Substitutions in a minibinder against VP5

The target is the DNA binding protein VP5 from Gokushovirinae environmental samples.

Target sequence: MARYLVCAVRDAAIKAFNTPMYFRTREEAIRSFGDAVRDSKNADFANHASDYSMWYLGDWDDNGSLSPLSSPDCLIQAVDCLERISS

Starting binder: SMSKKQLIKLIIDQLEMDIAFLEQKGEEFAPFAEELKEFLEKIKNGDDEEAIKEIEKVVEFYEKNKDSGFPFKLQANSIKNILEEIKEKS

In silico complex, binder last:
Amino acid sequence: MARYLVCAVRDAAIKAFNTPMYFRTREEAIRSFGDAVRDSKNADFANHASDYSMWYLGDWDDNGSLSPLSSPDCLIQAVDCLERISS
Amino acid sequence: SMSKKQLIKLIIDQLEMDIAFLEQKGEEFAPFAEELKEFLEKIKNGDDEEAIKEIEKVVEFYEKNKDSGFPFKLQANSIKNILEEIKEKS
């Protein structure tokens, strides 16, 4: 089974994914993305939140195999992170 | 479960992708890519202890530059989670 999730931020304005990264669970990815959105003075996330979302792209397992999903799975949008209080 | 060396390799792969992305994003981000290359060389050429120390410096570098227009904070959070697992195996 997957050991790490391969995730990436999608920028809808350019219809492209940024560099991928790894998280252990969907909740970890969502929390980390939300922290970055809320804490970032990066104008892109805060000023253009409607363009950014976090996606689950595939699995990386302990056999060293990368297994892409048949289609990317959107976990959360940046706008929703701005409405949420950190749990 | 992933070994310490496999987890370090995962971070190396992440850094190589970040470097490539920064180089393509524009000249204003090239200095960040060059700094990361220096960290990456030490991570690749050092033992596990040296690699861990250099990865901690990468996290600090990312956090200091979170306002640069590249989402260093998010990348730092990802690397920190992997680093925590590495330290649990010490």

All structures and binding effects here are computed, not measured.

Binder S78, in helix 4, touches target M21 and F23 and hydrogen bonds to the Y22 backbone. Is S to R at position 78 likely to hurt the interaction?

Result: Yes, it is predicted to hurt badly, and no reliable complex emerges. Arginine is probably too bulky for this close approach to the target strand. The starting design remains the baseline.

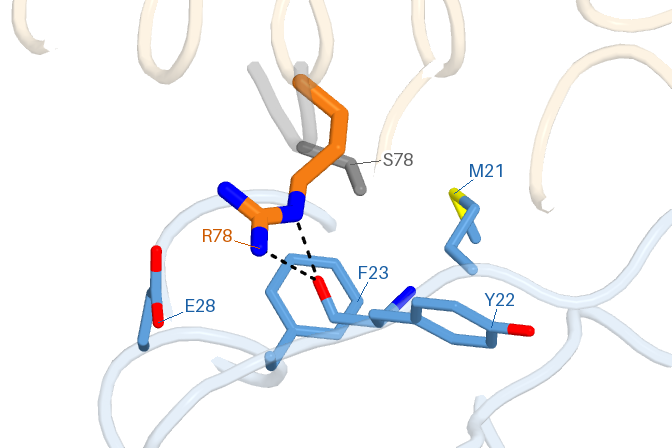
S to R at position 78 near target M21, Y22 and F23, with the old side chain gray, the new one orange and target residues blue. These views use one predicted model apiece and draw its polar contacts as dashes; the text goes by what most predictions agree on, which may be fewer bonds.

Binder S1, in the opening loop, makes a backbone hydrogen bond to target D62. How does S to M at position 1 change predicted binding?

Result: It leaves it about as is. Methionine only grazes D62, while binder Q14 picks up target Y22. The chain end seems to matter little, and serine stays.

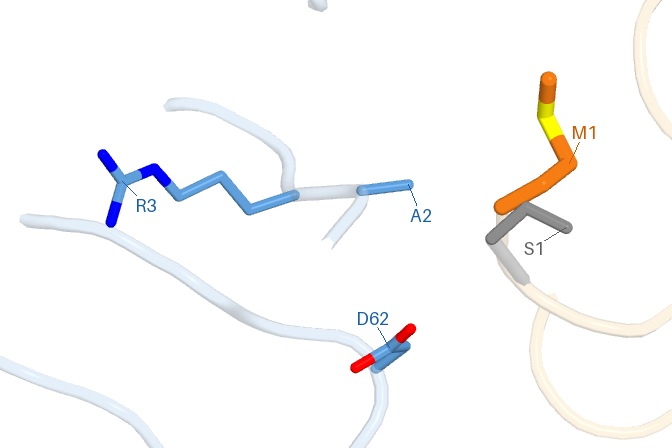
S to M at position 1, near target R3 and D62.

Binder F70, in helix 4, rests on target T19. With F to I at position 70, is the predicted binder stronger or weaker?

Result: Stronger, and this becomes the baseline. Isoleucine finds no lasting partner and binder Q75 leaves target M21, so the contacts do not explain the gain.

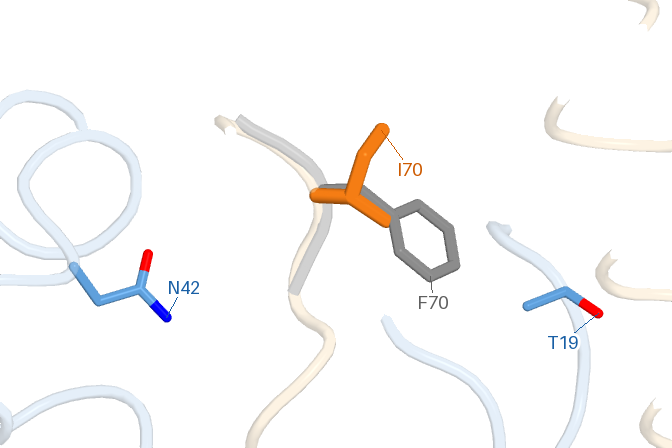
F to I at position 70, near target T19 and N42.

Binder D18 hydrogen bonds to target T19, binder D67 touches target K41, and binder E84 forms a salt bridge with target R24. True or false: D to W at position 18, D to E at 67 and E to L at 84 together favor predicted binding.

Result: False; they strongly disfavor it, leaving no credible complex. Losing polar pairings may be responsible, though no single substitution can be blamed. All are dropped.

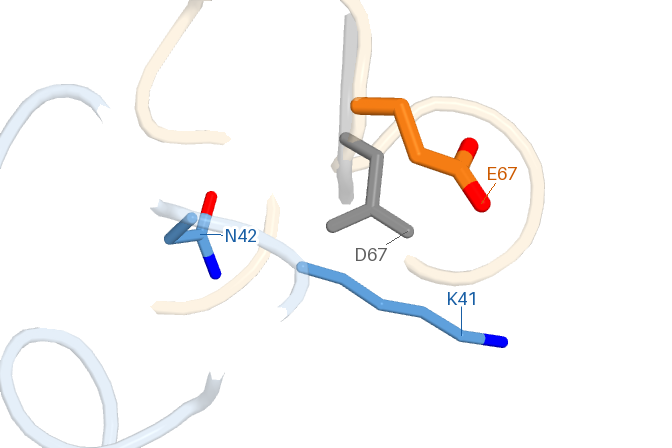
D to E at position 67, near target K41 and N42.

Binder A51 in helix 3, and A76 and K80 in helix 4, have no lasting target contacts. Following A to S at position 51, A to L at 76 and K to A at 80, how does the binder compare with the baseline?

Result: It is predicted to bind far worse, with no dependable placement, and is discarded. Contacts offer no explanation; the binder's own packing may be disturbed.

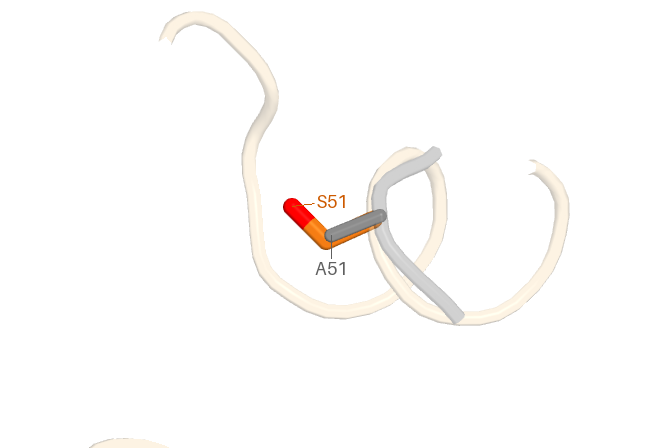
A to S at position 51, with no target residue close enough to draw.

Binder L74, in helix 4, nestles among target M21, F23, S32, F33 and M54. Up, down or flat: predicted binding after L to I at position 74?

Result: Down, so leucine stays. Isoleucine reaches target A36 and F45 but gives up S32 and M54. Both side chains are hydrophobic, so shape probably matters in this pocket.

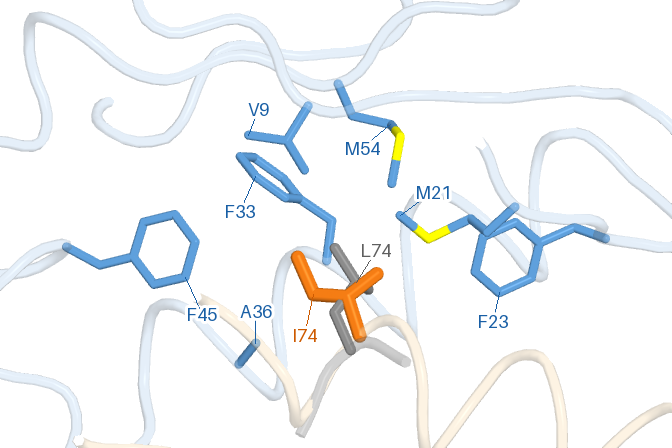
L to I at position 74, among target M21, F23, F33, A36, F45 and M54.

Binder Q14, in helix 1, lies against target M21. Is Q to S at position 14 likely to hurt the interaction?

Result: No, it is predicted to stay about the same. Serine touches target Y22 instead, apparently an even trade. The baseline is unchanged.

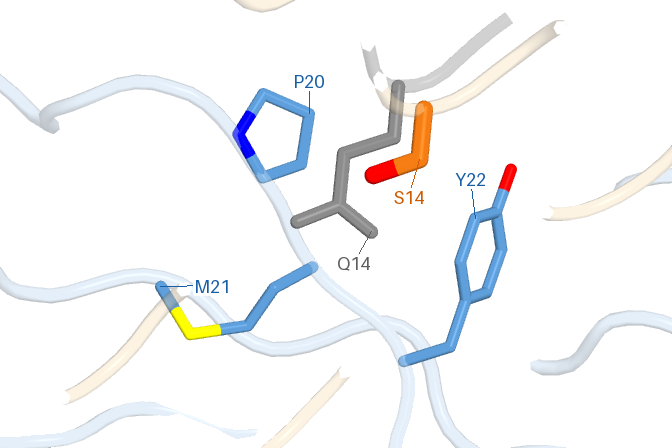
Q to S at position 14, beside target P20, M21 and Y22.

Binder I82, in helix 4, sits against target Y4 and Y22. What does I to A at position 82 do to predicted binding?

Result: It erodes it severely, and no convincing complex remains. Alanine is probably too small to cover these aromatic rings. Isoleucine stays.

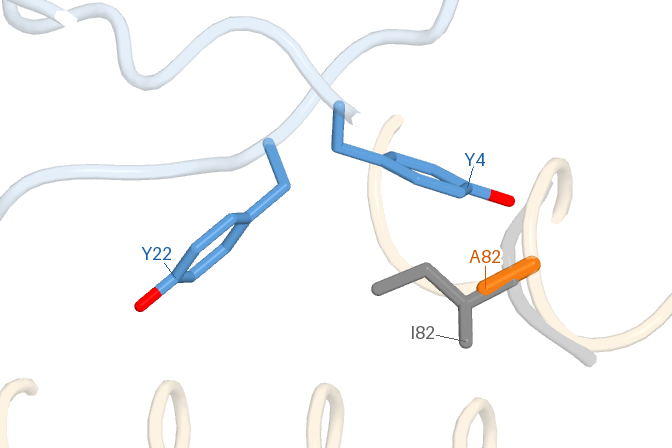
I to A at position 82, beside target Y4 and Y22.

Binder D67 touches target K41, binder L74 fills the pocket around target M21 and F33, and binder N81 hydrogen bonds to target E28. With D to E at position 67, L to M at 74 and N to M at 81, is the predicted binder stronger or weaker?

Result: Weaker, and the set is dropped. Binder E67 hardly reaches K41, binder M74 adds target V9 and A36, and binder M81 trades E28 for target Y4, F23 and R24. Binder N77 gains a hydrogen bond to target S32. Broader packing may not repay the lost pairings, but the individual effects cannot be separated.

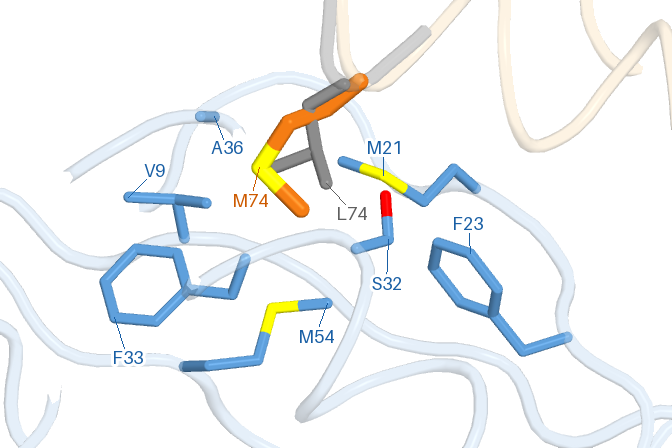
L to M at position 74, among target V9, M21, F23, F33, A36 and M54.

Binder E85, in helix 4, forms a salt bridge with target R3 and a hydrogen bond with target Y4. True or false: E to K at position 85 favors predicted binding.

Result: False; it heavily disfavors it, with no trustworthy complex. A positive charge facing R3 likely turns attraction into repulsion. Glutamate stays.

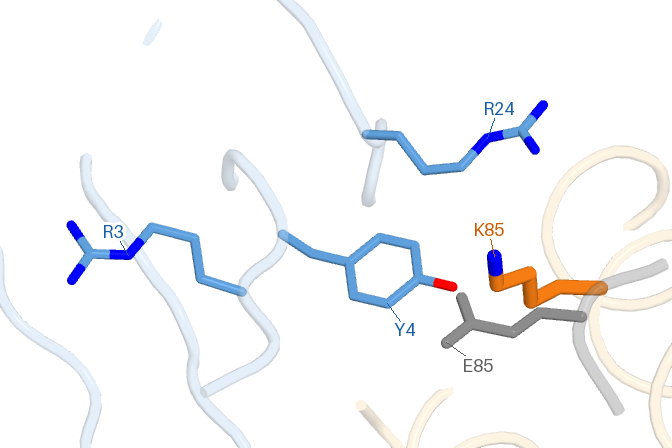
E to K at position 85, near target R3, Y4 and R24.

Binder E84, also in helix 4, pairs with target R24. Following E to V at position 84, how does the binder compare with the baseline?

Result: It is predicted to bind worse and is not kept. Valine holds no target contact, and binder D67 slips off target K41. The missing salt bridge is the likely cost.

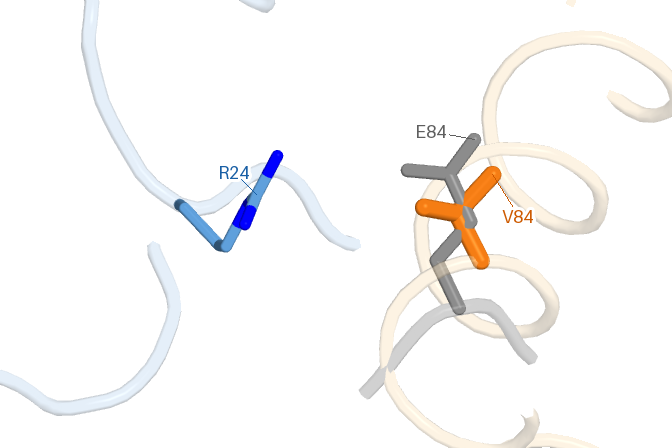
E to V at position 84, near target R24.

Binder E85 still pairs with target R3 and Y4. Up, down or flat: predicted binding after E to R at position 85?

Result: Sharply down, with no reliable placement, so glutamate stays. As with lysine, the positive charge probably clashes with R3.

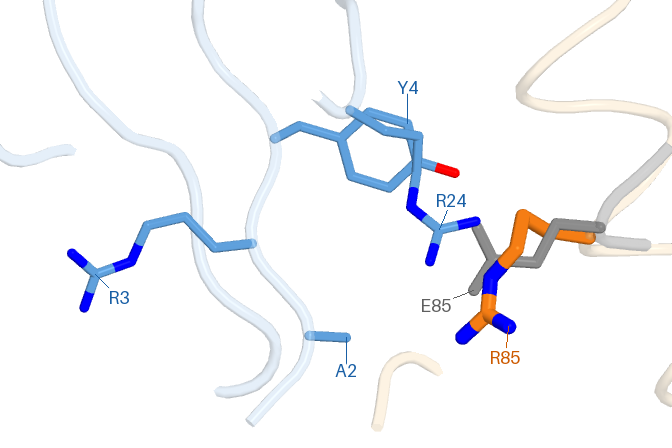
E to R at position 85, near target R3, Y4 and R24.

Binder Q6, in helix 1, hydrogen bonds to the backbone of target D62. Is Q to R at position 6 likely to hurt the interaction?

Result: No, the prediction is about level, and the baseline stands. Arginine keeps that bond and leans on D62. Binder K73 gains a salt bridge with target D39, while binder L74 and I82 lose target F23 and Y22 respectively, so the changes may cancel.

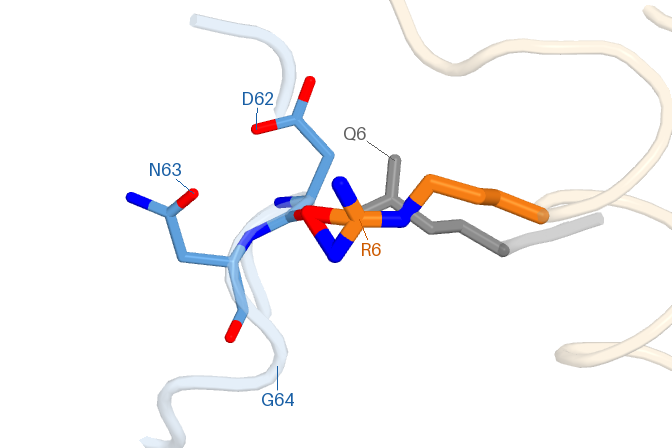
Q to R at position 6, near target D62, N63 and G64.

In helix 4, binder P71, K73 and N77 touch target F45, A36 and S32 respectively. How do P to D at position 71, K to Y at 73 and N to T at 77 change predicted binding?

Result: They boost it, and all enter the baseline. Binder D71 hydrogen bonds to target N18, binder Y73 lies across target D35 and A36, and binder T77 only brushes S32. Binder D67 and S68 gain backbone hydrogen bonds to target N42, though some packing on target M21, F23 and E28 is lost. The new polar links and the ring against the target helix may both help, but credit belongs to the set.

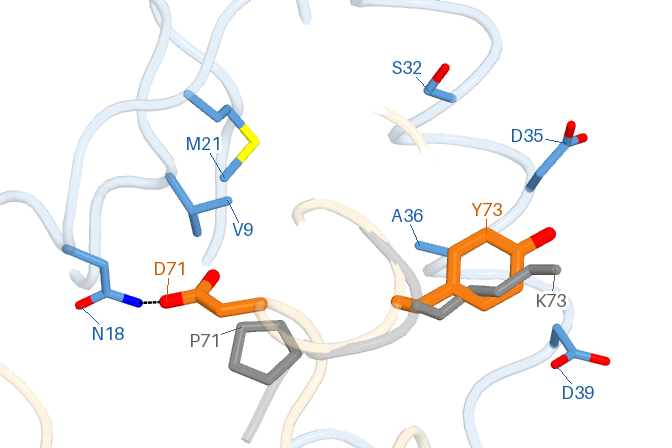
K to Y at position 73 and P to D at 71, near target N18, D35, A36 and D39.

Binder Q14 now rests on target Y22. With Q to S at position 14 on this baseline, is the predicted binder stronger or weaker?

Result: Stronger, and it is carried forward. Serine keeps Y22, and binder M17, D18 and I70 gain packing on target Y22, T19 and F33 respectively, while binder Q75 loses a hydrogen bond to T19. A smaller side chain may let helix 1 settle closer. Since the same substitution was neutral earlier, the benefit seems to depend on the surrounding residues.

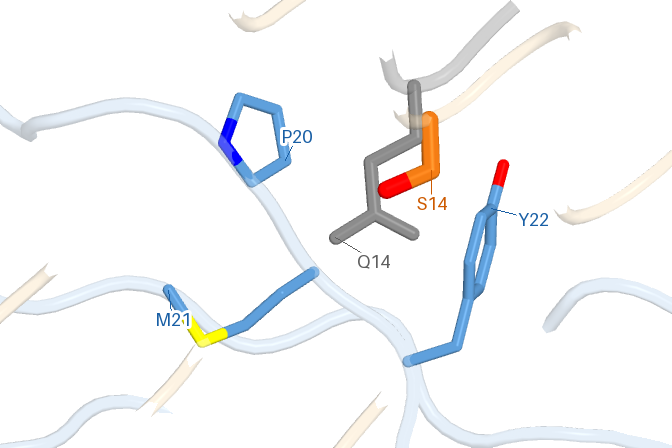
Q to S at position 14, beside target P20, M21 and Y22.

Binder G69, in the loop before helix 4, skims target N42. True or false: G to A at position 69 favors predicted binding.

Result: False; it is essentially unaffected. Alanine also just skims N42, so its methyl group seems to add little, and binder I70 loses target F33. Glycine stays.

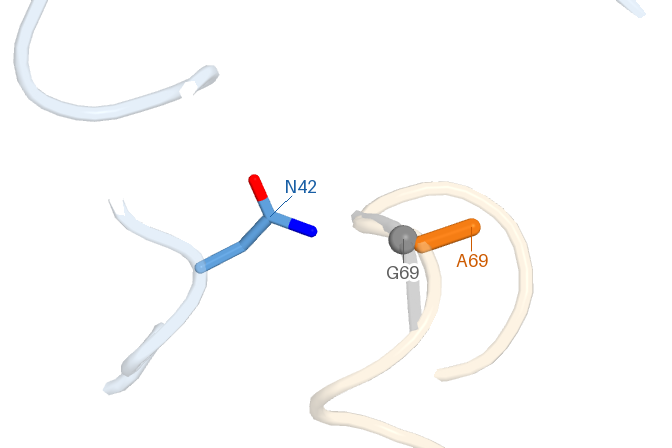
G to A at position 69, near target N42.

Binder Q6 still hydrogen bonds to the backbone of target D62. Following Q to T at position 6, how does the binder compare with the baseline?

Result: It is predicted to bind better and becomes the baseline. Threonine scarcely reaches D62, binder D71 gains target T19, and binder M17 leaves target Y22. These shifts do not clearly explain the gain.

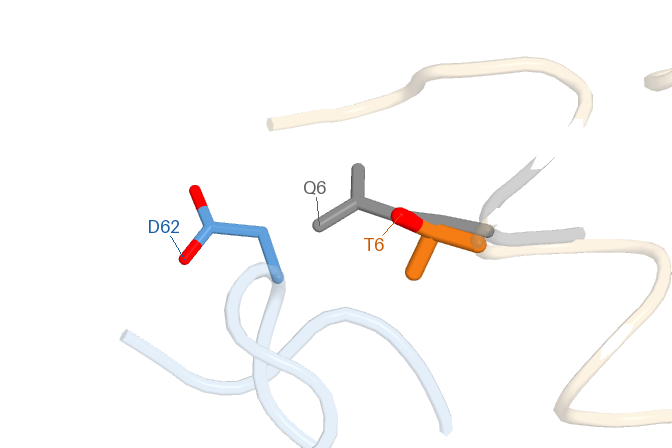
Q to T at position 6, near target D62.

That step gives the best design overall, predicted to bind far better than the start, with a confidently modelled interface. It carries T6, S14, I70, D71, Y73 and T77.

Final binder: SMSKKTLIKLIIDSLEMDIAFLEQKGEEFAPFAEELKEFLEKIKNGDDEEAIKEIEKVVEFYEKNKDSGIDFYLQATSIKNILEEIKEKS

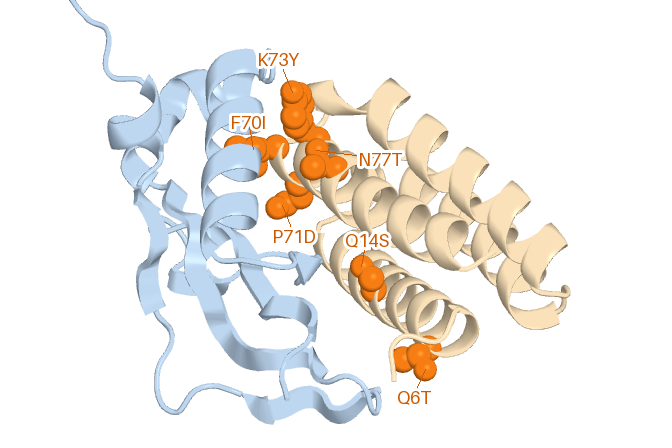
The final complex, with the target pale blue, the binder pale orange and the side chains that differ from the start as orange spheres.

What does this target want from a binder? The predictions favor a hydrophobic center carried by helix 4: leucine at binder position 74 among target M21, F33 and M54, isoleucine at 70, which ends up against target F33, A36, V37 and F45, and isoleucine at 82 on target Y4. Binder L10, never varied, covers target Y4, Y22 and W60. They favor small serines at binder positions 78 and, in the later design, 14, both beside target Y22, and threonine at 6.

Around that center, they favor glutamates at binder positions 85 and 84, the partners of target R3 and R24 when tested. Binder D71 near target N18 and binder Y73 near target D39 are supported only as a set with T77.

The predictions disfavor a positive charge at binder position 85, arginine at 78, alanine at 82, isoleucine at 74 and valine at 84. They also caution against assuming that residues away from the interface are free to change, or that more contacts mean tighter predicted binding.